A tryptophan on one of the target's helices, with tyrosine, histidine and phenylalanine nearby, gives this binding site an aromatic character. The target is a bacterial carboxymuconolactone decarboxylase-like domain-containing protein, and the binder is a nanobody.

Target sequence: MKSRIDSPATIVPDATQALQALGKALFASAEQAGIPKRTLFLAYLRASQINGDSVCVDLHSRNALATGESAERLLAVSAWRETQYFNDSERSTLALSEAVTRLNDRVDPVPDEIFNEAARHFDVQALATLIAGISTANLWNRLNVSTRQIVTVSESK

Starting nanobody: QLQLVESGGGLVQAGGSLRLSCTASGSGYDMGWFRQGPGKEREFVAYISYRRGSTYYADSVKGRFTISRDNAKNTLYLQMNSLKSEDTAVYYCAALTYSGGFPGNVWGKGTRVTVSS

The predicted pose of the binder on its target:
Amino acid sequence: MKSRIDSPATIVPDATQALQALGKALFASAEQAGIPKRTLFLAYLRASQINGDSVCVDLHSRNALATGESAERLLAVSAWRETQYFNDSERSTLALSEAVTRLNDRVDPVPDEIFNEAARHFDVQALATLIAGISTANLWNRLNVSTRQIVTVSESK
Amino acid sequence: QLQLVESGGGLVQAGGSLRLSCTASGSGYDMGWFRQGPGKEREFVAYISYRRGSTYYADSVKGRFTISRDNAKNTLYLQMNSLKSEDTAVYYCAALTYSGGFPGNVWGKGTRVTVSS
Repeated sequence: MKSRIDSPATIVPDATQALQALGKALFASAEQAGIPKRTLFLAYLRASQINGDSVCVDLHSRNALATGESAERLLAVSAWRETQYFNDSERSTLALSEAVTRLNDRVDPVPDEIFNEAARHFDVQALATLIAGISTANLWNRLNVSTRQIVTVSESK
Repeated sequence: QLQLVESGGGLVQAGGSLRLSCTASGSGYDMGWFRQGPGKEREFVAYISYRRGSTYYADSVKGRFTISRDNAKNTLYLQMNSLKSEDTAVYYCAALTYSGGFPGNVWGKGTRVTVSS
């Protein structure tokens, strides 16, 4: 299986530097705003699952494990509503990630129920950071999926 | 984590040649070279993709620099010919990785190239 072209991240390196700076700023903002890294990776993993981006499913899963996440919780993310693994803050994050990822499938794609529940757990700075992070994950999903990038098994060794 | 170690920098006269090397602690990465001149921002020089082996160059170095790789040695090369004073910079090896956050480049420590007139 072969991608359509080399990754846009390789072909357009100045854009990749800008995206890397954005990602760094968002992780710093999340730390300042008190968003746990495990919460961020749940949101990014869910977006990547919905968009079918195998590269970012692997990326965000491995990052979550490296921060102490359990494999059981990660396996449950795609069915999070029907499990008891996730607290209310994490559930609000997962719902928000789904809504922000599926914008053009609805008349009101991020309804008040979802937004207001996230706002109960995150102040305005944290919420802005979380939404921007989910948006950045979606950006990377689009770059990978549109060019058919796949995870390589030899990348870490 | 992925480690990148550059070598081959030095002092060279204008019109001369130099070959930079970068040894990676792992394989499977699209890799390249960036450089940072005195008082300037880091700029793209060249990239080579892992799967396709396609090469990409900044306009300022096309025809003079050649990027290549030896996958058996996990080593990246930059052959620099017809060097000019404006090529003076610290040259950084880069690898595009998918670990540690969102995708992005991991950098080596750099190797200095000085082109004397």

Numbering runs sequentially along each chain and follows no antibody scheme. Every structure and outcome here comes from computation, and none from an assay.

At the start, the nanobody's Phe102 and Pro103 lie against that tryptophan, target Trp140, while its Ser49, Arg52, Ser54 and Tyr56 gather around target Asp6. Each variant is built on the best design so far, the baseline, and compared with it.

Problem: What happens on changing binder Tyr56 to His?

Solution: Predicted affinity decreases sharply, and Tyr56 stays. Histidine keeps the hydrogen bond to target Asp6 and the contact with Ile11, but loses tyrosine's packing against Asp6 and Thr10. The larger ring apparently supplies something that the hydrogen bond alone cannot.

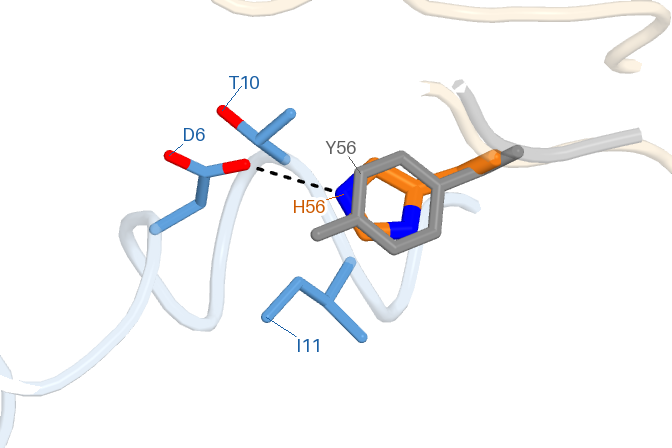
Binder Tyr56 to His, with the old side chain in gray, the new one in orange, and target Asp6, Thr10 and Ile11 in blue. Throughout, dashed lines are the polar contacts of just the one model drawn; only those that persist from model to model count as bonds in the text.

Problem: How does the nanobody respond to Tyr98 to Glu?

Solution: It is predicted to bind more tightly, and Glu98 joins the baseline. Tyrosine touches target Val55 and Leu59, whereas glutamate keeps only Leu59. Next door, binder Ser99 gains packing and a hydrogen bond with target Gln20. Meanwhile, the backbone at binder Gly100 and Gly101 loses its hydrogen bonds to target Asn63, and binder Phe102 leaves target Phe27. The loop may settle more favorably, though this mixed exchange offers no clear cause.

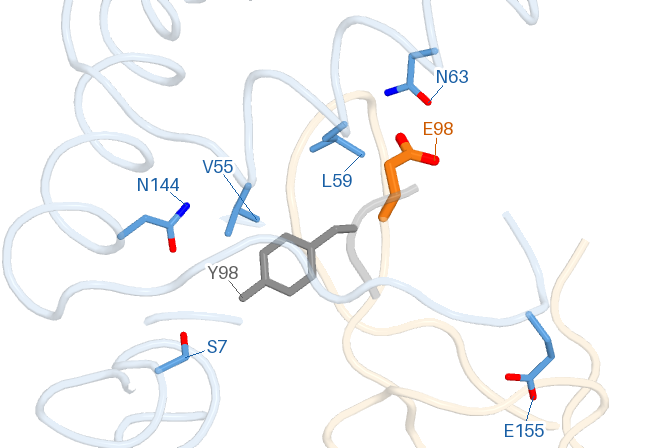
Binder Tyr98 to Glu near target Val55, Leu59 and Asn63.

Problem: What about pairing Tyr47 to Thr with Gly100 to Tyr in the binder?

Solution: Predicted affinity increases, and both substitutions carry forward. Position 47 trades packing on target Thr10 for a hydrogen bond to its backbone and contact with Pro13. At position 100, glycine only grazes target Gly23, Lys24 and Phe27, while tyrosine rests against that stretch of helix. Either change could help, and their contributions cannot be separated.

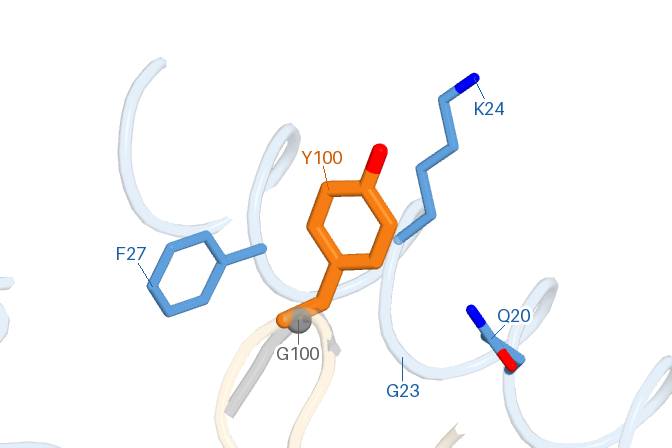
Binder Gly100 to Tyr beside target Gly23, Lys24 and Phe27.

Problem: What does binder Gly101 to Phe do?

Solution: This variant is expected to be a much weaker binder and is set aside. Glycine makes little contact, whereas phenylalanine meets target Gly23, Phe27, Tyr44, His60, Thr136 and Trp140. Much of that is the pocket binder Phe102 fills in the baseline, so the rings may compete. The nanobody shifts, and its Ser99 loses the hydrogen bond to target Gln20.

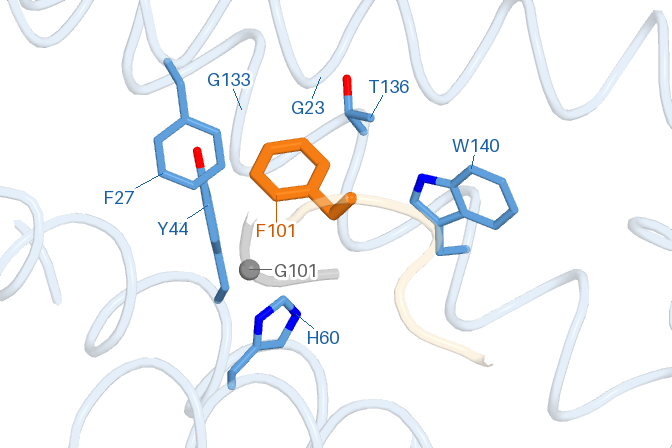
Binder Gly101 to Phe, with the old binder overlaid on the new pose, among target Phe27, Tyr44, His60 and Trp140.

Problem: How do binder Tyr100 to Leu and Phe102 to Thr fare together?

Solution: The pair is predicted to bind far more weakly, so the baseline stands. The nanobody repositions, with Leu100 taking over target Tyr44, Thr136 and Trp140 from Phe102. Thr102 instead lies against target Phe27 and Phe41, its backbone hydrogen bonding to Asn63. Leucine may be a poor stand-in for the ring in that pocket, but neither substitution is tested alone.

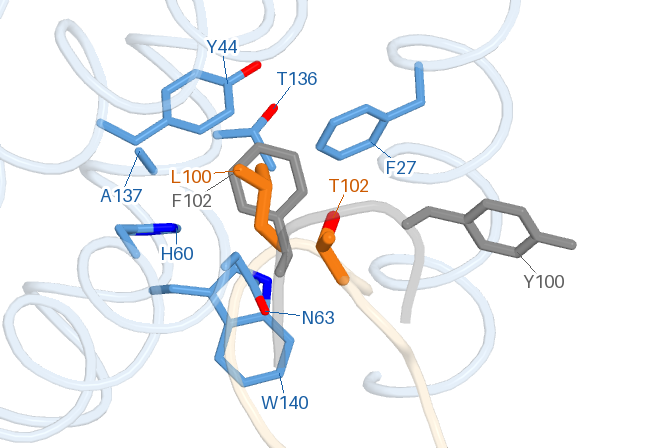
Binder Tyr100 to Leu and Phe102 to Thr, with target Phe27, Tyr44, Asn63 and Trp140.

Problem: What follows from binder Gly101 to Trp?

Solution: Predicted affinity falls steeply, and glycine is retained. Tryptophan presses against target Phe27, Phe41, Tyr44 and His60, which glycine hardly reaches, but the binder moves and its Tyr100 loses target Phe27. Both large rings tried here displace the nanobody, suggesting that the loop needs glycine's small size or flexibility.

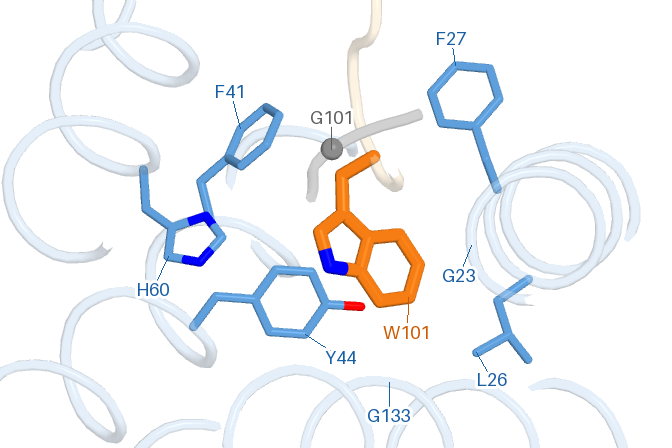
Binder Gly101 to Trp near target Phe27, Phe41, Tyr44 and His60.

Problem: Binder Phe102 to Tyr adds a hydroxyl group. What is its effect?

Solution: The variant is expected to be a far weaker binder, and Phe102 remains. Tyrosine forms hydrogen bonds to target Tyr44 and the backbone of Gly133, yet gives up packing with His60, Gly133 and Ala137. Burying a hydroxyl means stripping away its water, and the new bonds probably fail to repay that cost and the poorer fit.

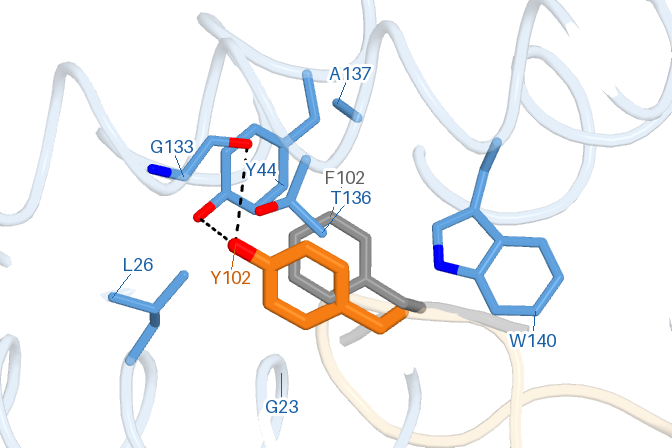
Binder Phe102 to Tyr among target Tyr44, Gly133, Ala137 and Trp140.

Problem: What comes of combining Thr47 to Glu with Pro103 to Val in the binder?

Solution: Predicted affinity decreases greatly, and the pair is dropped. In the baseline, Thr47 engages target Thr10 and Pro13, while Pro103 rests on target Cys56, Leu59 and Trp140. The variant cannot be placed reliably on the target, so there are no new contacts to explain the result.

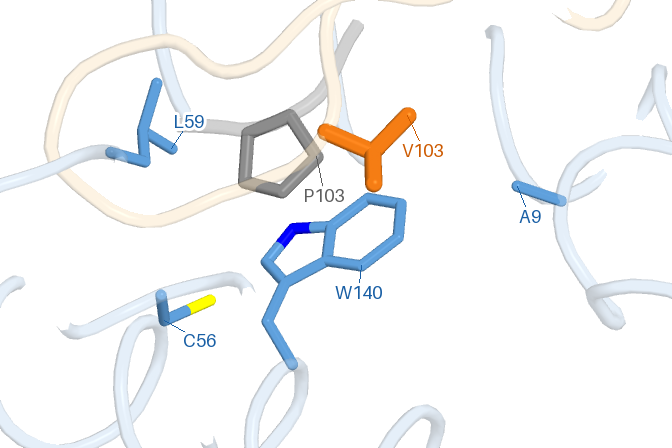
Binder Pro103 to Val, with the variant superimposed on the earlier pose, beside target Cys56, Leu59 and Trp140.

Problem: How do the binder substitutions Asp30 to His and Arg52 to Glu play out?

Solution: Together they are predicted to bind much more weakly, and neither is kept. Asp30's hydrogen bond to target Thr10 gives way to a histidine contact with target Ser7. Arg52 forms a salt bridge with target Asp6 and hydrogen bonds to the backbone of Ser3 and Arg4. Glutamate still bonds to Ser3, but puts a negative charge beside Asp6. Repulsion is a plausible contributor, though the change at position 30 may also matter.

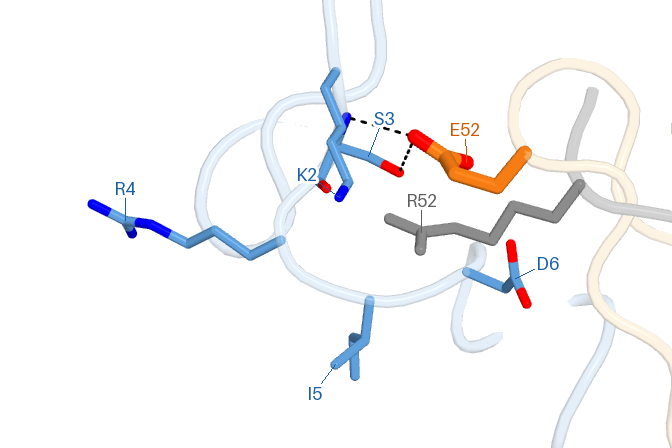
Binder Arg52 to Glu along the target segment from Lys2 to Asp6.

Problem: Where does binder Asn105 to Phe lead?

Solution: This variant is expected to be a stronger binder and becomes the baseline. The backbone hydrogen bond to target Gln20 survives, and the ring adds packing against target Pro13 and Thr16. The gain likely comes from covering more surface while preserving an existing bond.

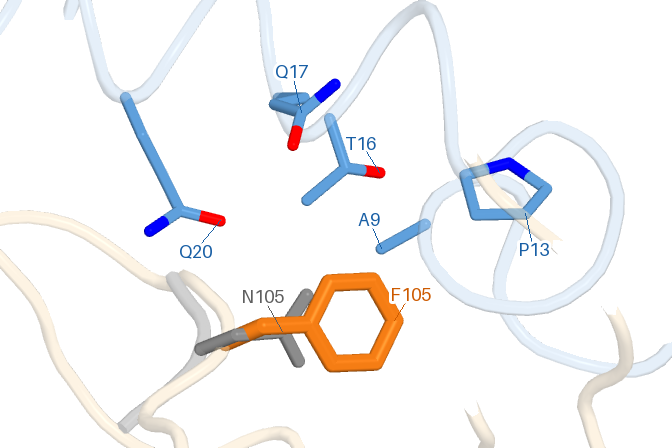
Binder Asn105 to Phe near target Pro13, Thr16 and Gln20.

Problem: What happens with binder Tyr100 to Asp?

Solution: Predicted affinity is about the same, so tyrosine stays. Both side chains lie against target Gly23, Lys24 and Phe27, which suggests that this contact does not require an aromatic ring.

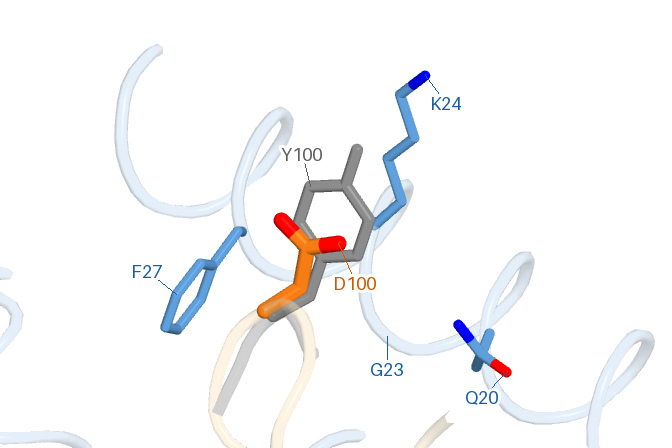
Binder Tyr100 to Asp beside target Gly23, Lys24 and Phe27.

Problem: How does binder Thr47 to Trp compare?

Solution: It is predicted to bind far more weakly, and threonine is retained. Tryptophan touches target Thr10 but loses the hydrogen bond to its backbone and the contact with Pro13. Binder Tyr56 also stops packing against target Asp6, and contacts around target Gln17 rearrange. Like the original tyrosine, this bulky ring may be unable to tuck in as threonine does.

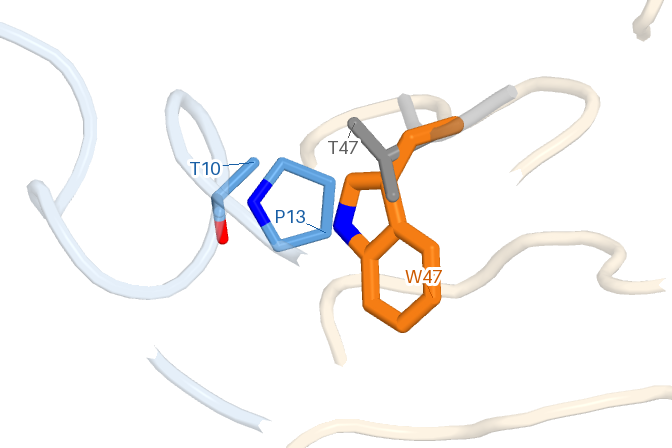
Binder Thr47 to Trp with target Thr10 and Pro13.

Problem: What is the effect of binder Ser54 to Asn?

Solution: Expected binding strength holds roughly steady, and the baseline keeps serine. Either side chain hydrogen bonds to target Asp6, so they appear to do the same job.

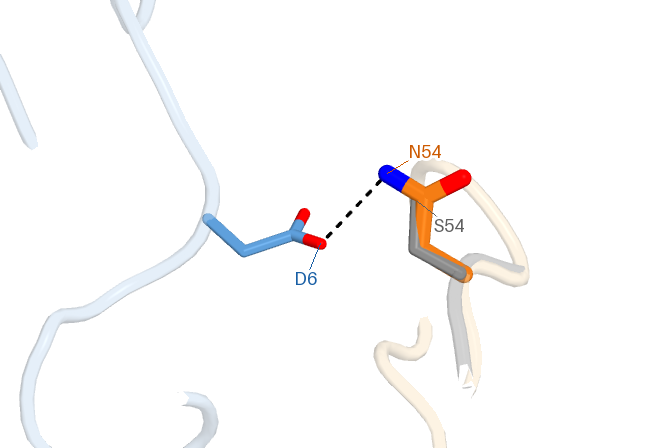
Binder Ser54 to Asn next to target Asp6.

Problem: What if the binder takes both Ser54 to Gly and Gly104 to Glu?

Solution: Predicted affinity drops sharply, leaving the baseline unchanged. Gly54 lacks serine's hydrogen bond to target Asp6. Glu104 reaches target Gln20, which glycine only brushes, but binder Ser99 loses its hold there and binder Arg42 loses a backbone hydrogen bond to target Gln17. The missing hydroxyl, crowding around Gln20, or both could be responsible.

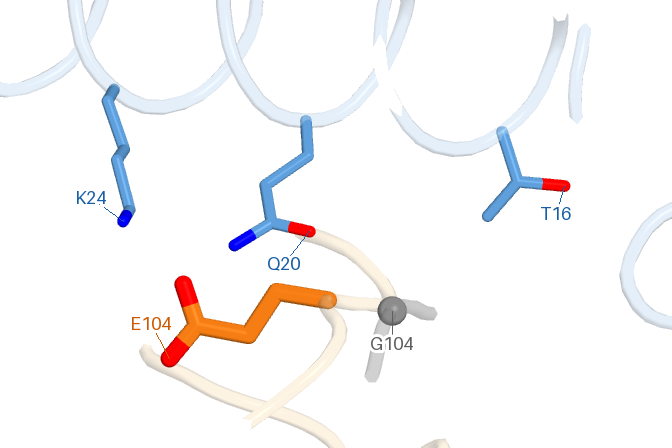
Binder Gly104 to Glu near target Thr16, Gln20 and Lys24.

Problem: How does binder Pro103 to Val do on its own?

Solution: It is predicted to bind about as tightly as the baseline, and proline stays. Valine keeps target Trp140 while losing Cys56 and Leu59, so those contacts seem dispensable. This points to Thr47 to Glu as the likelier trouble in the earlier pair, although the baseline has since gained Phe105.

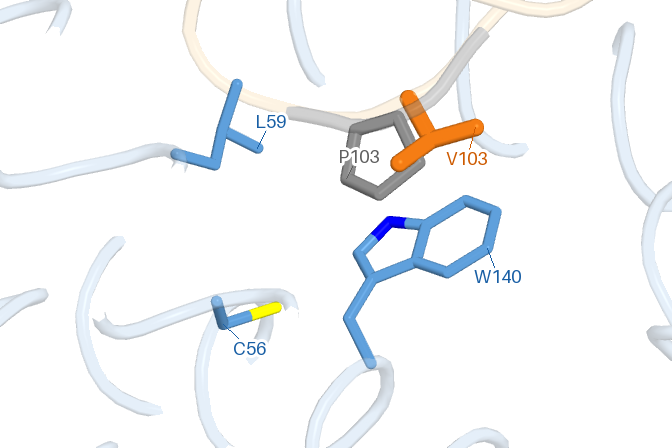
Binder Pro103 to Val with target Cys56, Leu59 and Trp140.

The best design overall carries Tyr47 to Thr, Tyr98 to Glu, Gly100 to Tyr and Asn105 to Phe. Its interface is modelled with confidence, and it is expected to be a much stronger binder than the starting nanobody.

Final sequence: QLQLVESGGGLVQAGGSLRLSCTASGSGYDMGWFRQGPGKEREFVATISYRRGSTYYADSVKGRFTISRDNAKNTLYLQMNSLKSEDTAVYYCAALTESYGFPGFVWGKGTRVTVSS

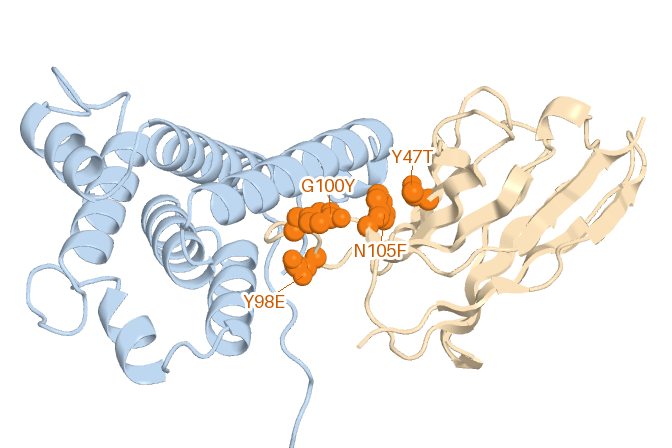
The final complex, with the target in pale blue, the binder in pale orange and the side chains that differ from the start as orange spheres.

Against this target, the predictions favor phenylalanine at binder position 102, seated in the pocket lined by target Tyr44, His60 and Trp140, with glycine beside it at 101. Around target Asp6, they favor the binder's tyrosine at 56 and probably a positive charge at 52 and a hydrogen bond donor at 54. Elsewhere on the binder, they prefer glutamate at 98, phenylalanine at 105, and a small, polar threonine at 47 together with a side chain at 100 that reaches the target helix. Tyrosine or aspartate serves at 100, as does proline or valine at 103.

The predictions argue against large rings at binder positions 47 and 101, a hydroxyl on the ring at 102 and, less certainly, negative charge facing target Asp6. They favor added contacts most clearly where the nanobody stays in place and keeps its hydrogen bonds to target Asp6, Thr10 and Gln20.